User: This site on a DUF1844 domain-containing protein from the PVC group pairs a largely hydrophobic helical surface with a loop bearing prolines and polar groups. How can a binder cover the greasy parts while satisfying the polar ones?

The target sequence: MPEASFSFFVTTLAMQATIALGDVPEPQTNKSQENLPQAKFIVDTLGMLQEKTKGNLTQEEAALIEGVLYELRMSYVQKTGGKK

The starting minibinder, 83 residues long: DEEEEEEEEELLIIIIIALKVFLEFTFGGSEEVKDEIRELVDQDPENREIFEELYDLLMNDPSAFWRLVRRYIRKYKREKKKQ

Folding the sequences together gives this model.
Amino acid sequence: MPEASFSFFVTTLAMQATIALGDVPEPQTNKSQENLPQAKFIVDTLGMLQEKTKGNLTQEEAALIEGVLYELRMSYVQKTGGKK
Amino acid sequence: DEEEEEEEEELLIIIIIALKVFLEFTFGGSEEVKDEIRELVDQDPENREIFEELYDLLMNDPSAFWRLVRRYIRKYKREKKKQ
């Protein structure tokens, strides 16, 4: 088992969000499927985590969650046709 | 076009391996997931190398794991758009 860390937790949420966005196959079915409400929930959760941890992250941790949020938000916007 | 389809398939295989590595660590692993990984590794020696790299990254440097997987996902999505 890897060590419990902020980076591991954020990475697990990022992987779950990419699945929910339909950007990669779901590992249990090997099929891509969009669940945009779930994807939004995960992205919002990451945004909340970024805010709650502001000032308490290493440079690497801050860069990770910032990059994750950027990637996921870009995909979400693309999937919703630019609305919201 | 054969080269583009082969590239897309290779990227998809890498992403699937990353997902299986992810499942192994996040839900305690199952014999089903372990069997699926074994099958992928047995198909192609390159899959073993990819699996070992991704496994080590997730175990020891999750930020690097995400950066690598993100790179493959971006390439995969780009290849799909060419179709």

Reply: The structures and binding effects here are computed predictions, not experimental findings. Binder helix 1 lies along target M15 and the loop around V24 and P27. Helix 3 meets target M1, P2 and F8, while helix 4 sets W66 against the target's helices. I mark target residues as such; all others are the binder's.

User: What is your verdict on L23->Q: a help, a hindrance, or neither?

Reply: Neither, really, in the prediction. Glutamine rests against target P27 from helix 1 just as leucine does, so this contact seems to tolerate a polar tip. The starting design stays.

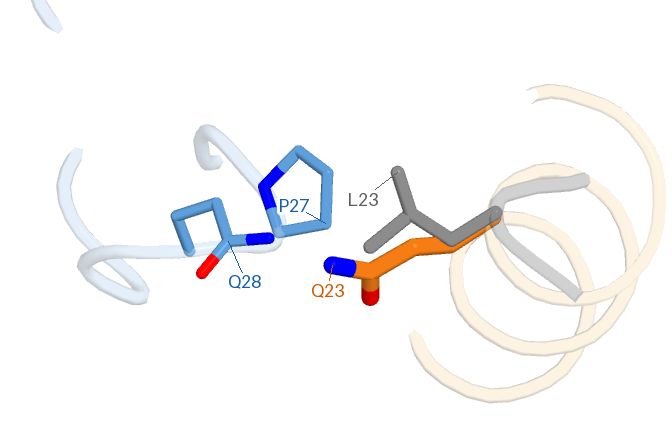
L23->Q near target P27 and Q28, with the old side chain gray, the new one orange and target residues blue. Throughout, dashed lines are the polar contacts of just the one model drawn; a bond that most other predictions lack is treated as absent in the text.

User: Describe the change in predicted affinity from T26->H/W66->Y.

Reply: Predicted affinity falls. Tryptophan spans target A14, M15, T18, L64, V68 and E71, whereas the smaller tyrosine keeps only A14 and V68. In helix 1, H26 trades packing against target F8 and T12 for a hydrogen bond to target Q16. Lost nonpolar coverage is the likely cost, though either mutation could be responsible.

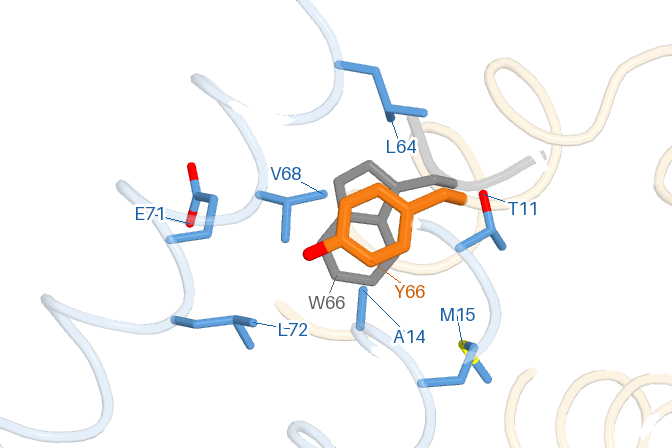
W66->Y among target A14, M15, L64, V68 and E71.

User: Say whether L58->D/S63->A hurts or helps binding.

Reply: It hurts, as modelled. L58 in helix 3 leans on target F8, which aspartate hardly reaches, and a carboxylate is a poor partner for that hydrophobic ring. In helix 4, A63 stays against target E60 and L64 but loses serine's hydrogen bond to target S7. This design cannot separate the two effects.

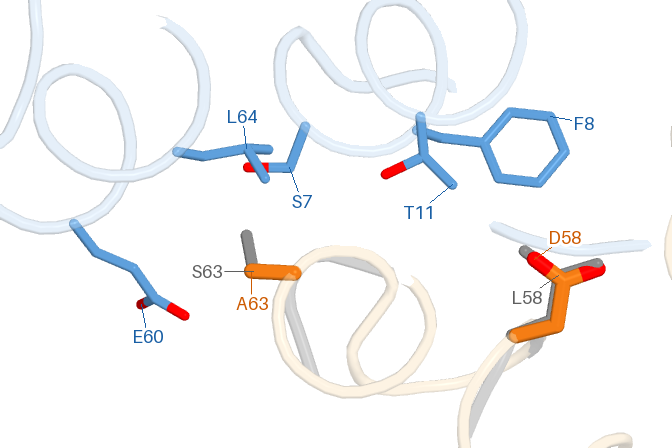
L58->D/S63->A with target S7, F8, E60 and L64.

User: What does K20->L do to binding?

Reply: Nothing notable; predicted binding holds steady. Lysine in helix 1 donates a hydrogen bond to the backbone of target P27, while leucine lies against that proline instead. One interaction may offset the other here, and the start remains the best design so far.

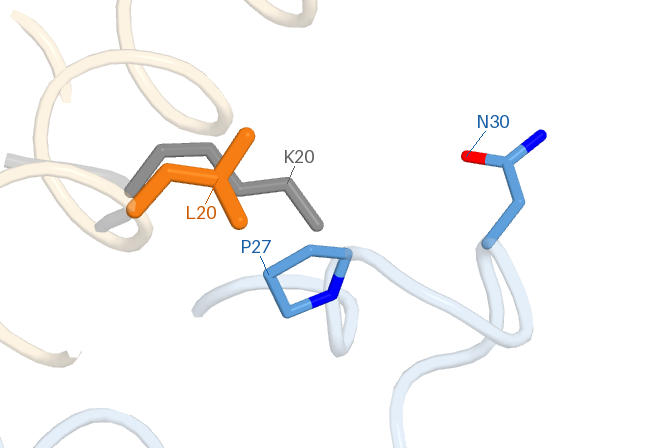
K20->L beside target P27 and N30.

User: Would F22->T/L58->M be worth keeping?

Reply: Yes, predicted binding improves, making this the best design so far. In helix 1, T22 keeps phenylalanine's contacts with target T12 and M15 but lets go of target Q16. M58 holds target F8 and also reaches target T11. Its longer, flexible chain may fit that surface better, although neither mutation can take sole credit.

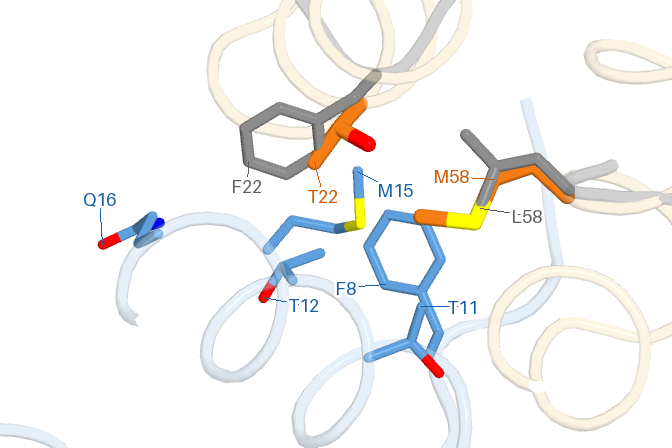
F22->T/L58->M with target F8, T11, T12, M15 and Q16.

User: And your verdict on L19->A/S63->A?

Reply: A predicted help, and both mutations carry forward. Leucine in helix 1 touches target M15, I19, V24 and P27; alanine keeps only P27. A63 retains target L64 but gives up target E60 and the bond to target S7. Meanwhile, I16 gains target P25, and K20 settles against target P27 and hydrogen-bonds to target N30. Perhaps less bulk at position 19 lets the loop sit better, but A63 may also contribute.

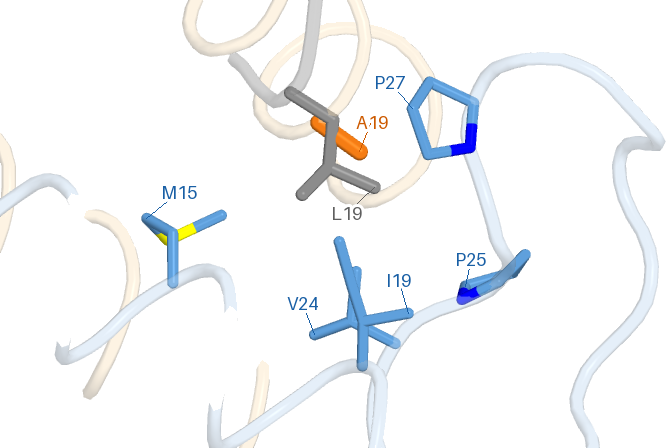
L19->A facing target M15, I19, V24 and P27.

User: How does predicted affinity change with K20->L/R70->M?

Reply: Predicted affinity falls below that of the best design so far. L20 still touches target P27 but cannot make lysine's hydrogen bonds to its backbone or to target N30. In helix 4, M70 contacts target E71 as arginine does. The lost bonds are a plausible cause, though the paired mutations leave that open.

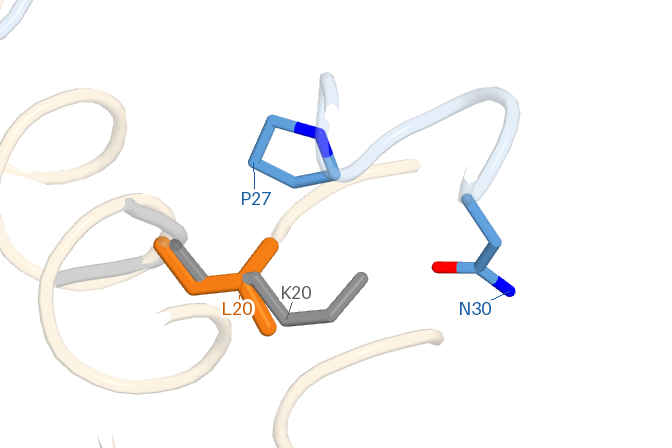
K20->L with target P27 and N30.

User: Does F25->A/M58->V hurt or help?

Reply: It hurts predicted binding. Both smaller side chains still meet target F8, but A25 in helix 1 loses target P2 and V58 loses target T11. Together they probably leave this patch too thinly covered.

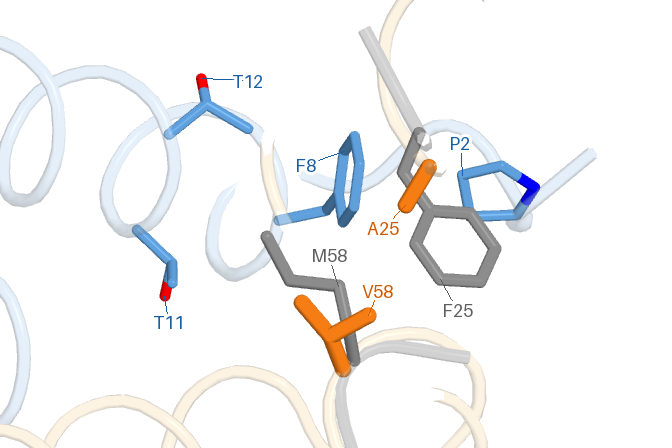
F25->A/M58->V near target P2, F8 and T11.

User: What does A19->M/M59->Q do to binding?

Reply: It greatly weakens predicted binding. M19 regains target M15, I19 and V24, yet I16 leaves target P25 and K20 loses its bond to target N30, consistent with bulk here disturbing the loop's fit. In helix 3, polar Q59 only grazes target M1 and P2, which methionine covers. Either change could matter.

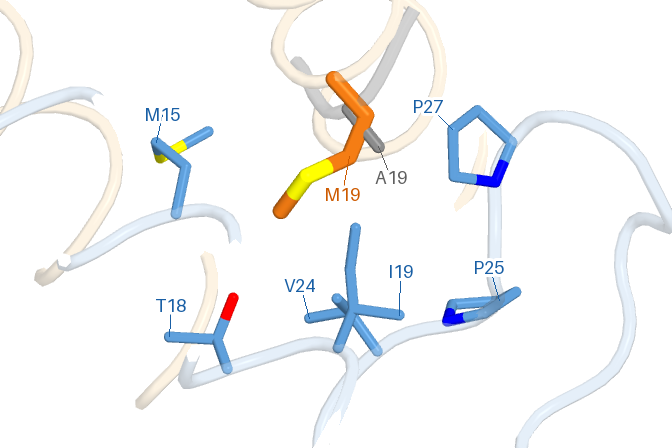
A19->M facing target M15, I19, V24 and P27.

User: Would K20->L alone be worth keeping in the best design so far?

Reply: No, predicted binding declines sharply. Leucine keeps contact with target P27 but forfeits the hydrogen bonds to target P27 and N30, and packing slips at L23, T26 and P62. The same mutation is neutral in the starting design, which lacks the bond to target N30, so lysine's value seems to depend on its surroundings.

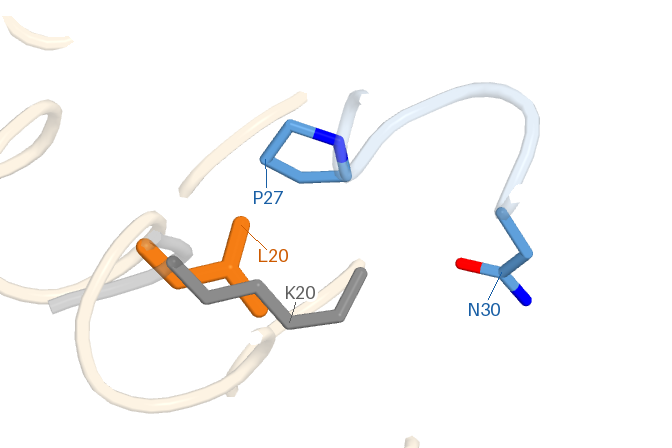
K20->L next to target P27 and N30.

User: Is P62->L a help, a hindrance, or neither?

Reply: A large hindrance, by prediction. P62 begins helix 4, nestling against target S7, F8 and T11, with a backbone hydrogen bond to that threonine. Leucine keeps the first two but loses target T11 entirely, as does M58. The larger side chain probably prevents a close approach.

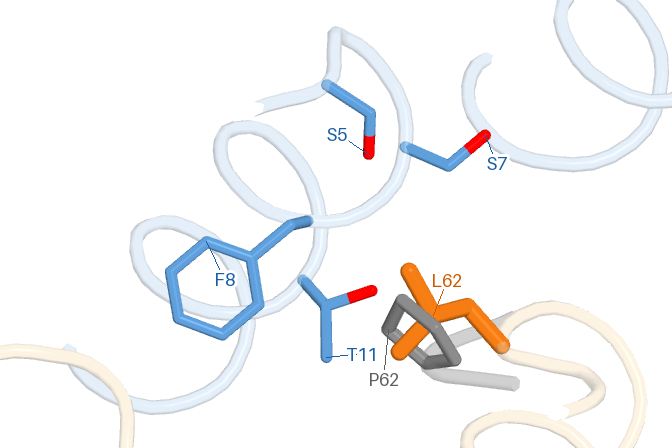
P62->L beside target S7, F8 and T11.

User: Describe what F65->I does to predicted affinity.

Reply: Predicted affinity falls steeply. The phenylalanine in helix 4 bridges target T11 and M15, while isoleucine reaches only the threonine. Farther along, I73 loses target V24 and K77 its salt bridge to target D23. A short, branched side chain apparently cannot stand in for the ring.

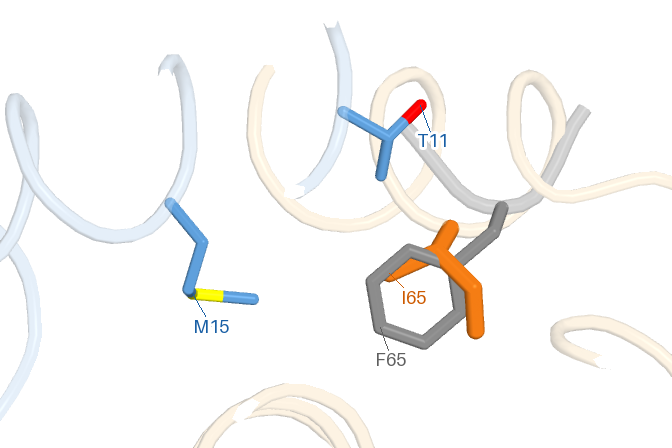
F65->I with target T11 and M15.

User: Say whether P62->A/I73->V hurts or helps.

Reply: Neither, as computed, so the pair is not kept. A62 loses target S7 but preserves packing with target F8 and T11, along with the backbone hydrogen bond. In helix 4, V73 gives up isoleucine's hold on target T18 and V24, merely brushing the loop. Modest trimming seems tolerable at these positions.

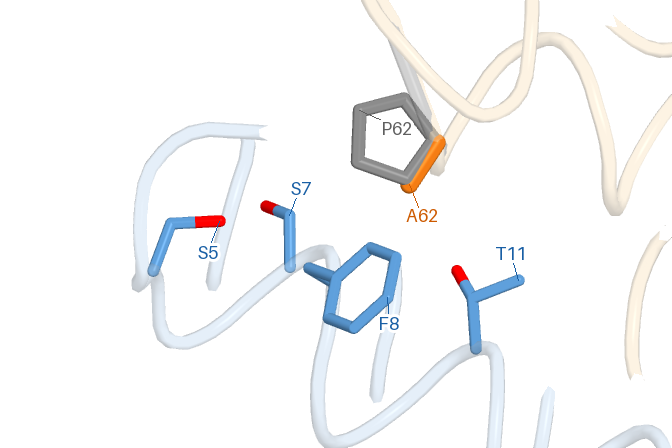
P62->A beside target S7, F8 and T11.

User: What does P62->Q/I73->S do?

Reply: It weakens modelled binding severely. Q62 still touches target S7, F8 and T11, but the backbone hydrogen bond disappears. S73 scarcely reaches the loop, and W66 loses target T18 and L64. As with leucine, a larger residue at 62 may unseat the helix, though serine could share the blame.

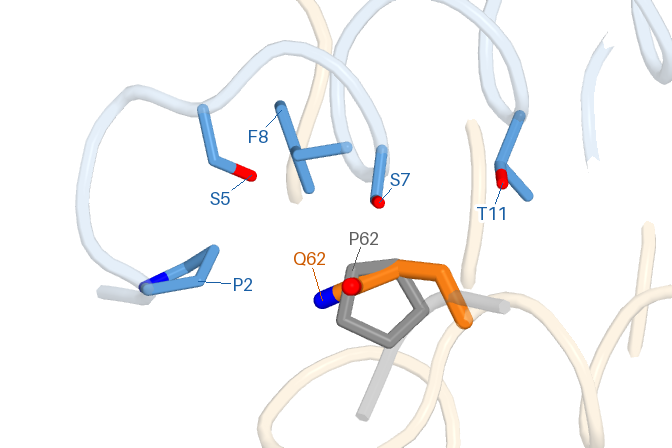
P62->Q near target S7, F8 and T11.

User: If A18->M/M59->S were adopted, would it be worth keeping?

Reply: No, predicted binding drops a long way. Position 18 in helix 1 only skims target M15 with either side chain, while S59 surrenders methionine's packing against target M1 and P2. Alongside the design containing Q59, this suggests that a long nonpolar residue suits position 59, though neither design isolates it.

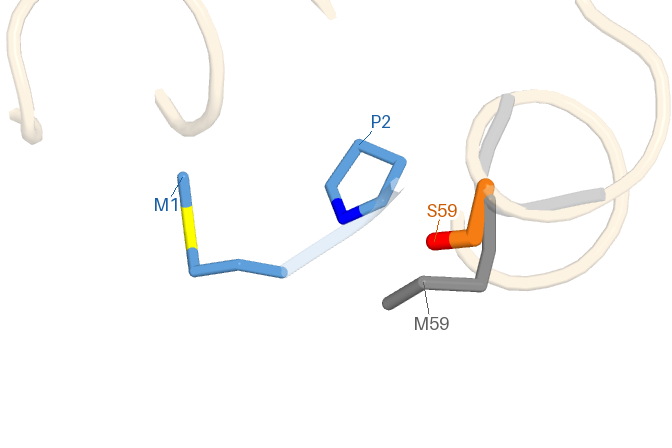
M59->S with target M1 and P2.

User: Could you give me your verdict on F65->V/R74->F?

Reply: A major hindrance to predicted binding. Valine loses target M15 and hardly meets target T11. Also in helix 4, F74 abandons arginine's salt bridge to target E71 and finds no lasting partner. Both losses plausibly contribute.

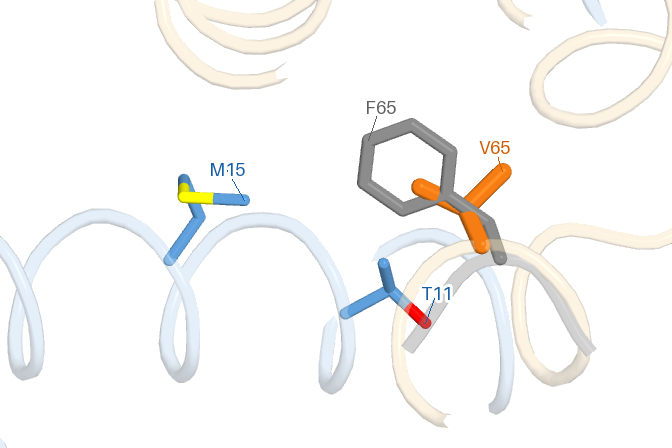
F65->V near target T11 and M15.

User: Describe the change in predicted affinity from F65->Y/Y76->L.

Reply: Predicted affinity holds steady, and the pair is not kept. Y65 spans target T11 and M15 like phenylalanine, supporting the idea that the ring matters. Y76 in helix 4 only brushes target D23, so leucine probably sacrifices little by missing it.

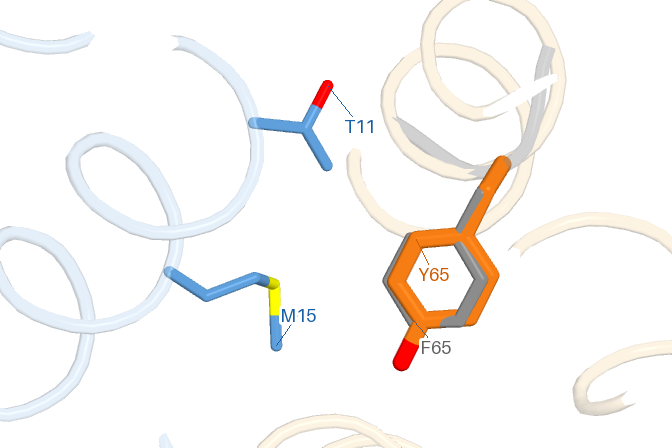
F65->Y against target T11 and M15.

User: Does I15->L hurt or help?

Reply: It helps predicted binding and is kept. Both isomers touch target V24 from helix 1, so that contact alone does not explain the gain. Elsewhere, I16 now meets target N30 and K77 hydrogen-bonds to target S75, while W66 leaves target M15. The different branching may subtly adjust the fit.

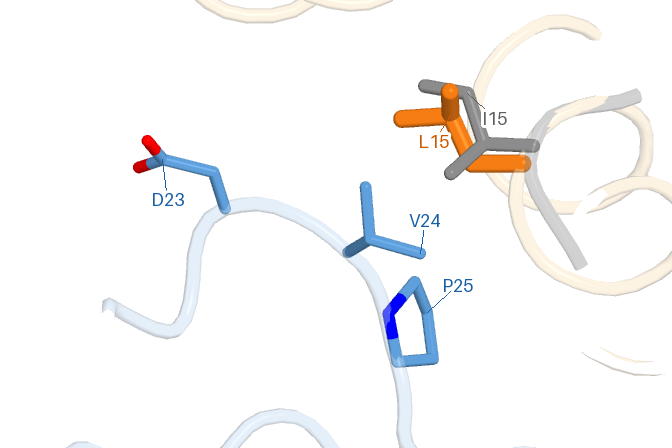
I15->L beside target D23, V24 and P25.

User: Which design is best overall?

Reply: The one carrying I15->L/L19->A/F22->T/L58->M/S63->A. It is predicted to bind far better than the start, with a confidently modelled interface.

Its sequence: DEEEEEEEEELLIILIIAAKVTLEFTFGGSEEVKDEIRELVDQDPENREIFEELYDLMMNDPAAFWRLVRRYIRKYKREKKKQ

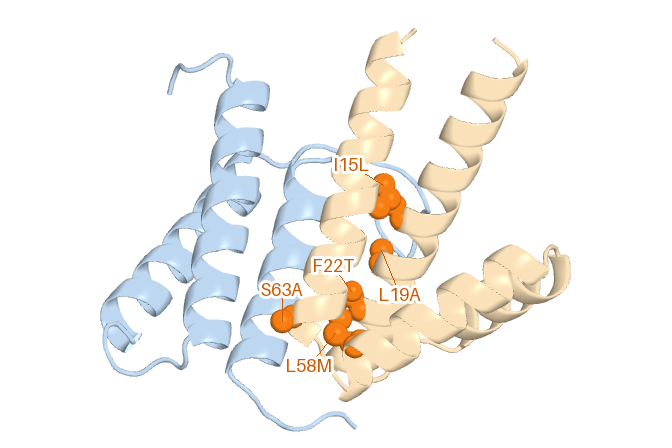
The whole final complex, with the target pale blue, the binder pale orange and side chains that differ from the start as orange spheres.

User: What does this target want from a binder?

Reply: Against its helices, the predictions favor broad aromatic coverage: tryptophan at 66, and phenylalanine or tyrosine at 65 across target T11 and M15. Position 62 suits a compact proline or alanine that preserves the backbone bond to target T11. F25, M58 and M59 supply nonpolar cover around the target's N-terminus and F8, while R74 and K77 pair with target E71 and D23.

Along the target's loop, the predictions favor leucine at 15, a small residue at 19 and, in that setting, lysine at 20 for its hydrogen bonds. They disfavor bulk at 19 or 62, short branched residues at 65, and polar replacements at 58 or 59. The evidence is most direct at 15, 20, 62 and 65; the other preferences are inferred from paired mutations or modelled contacts.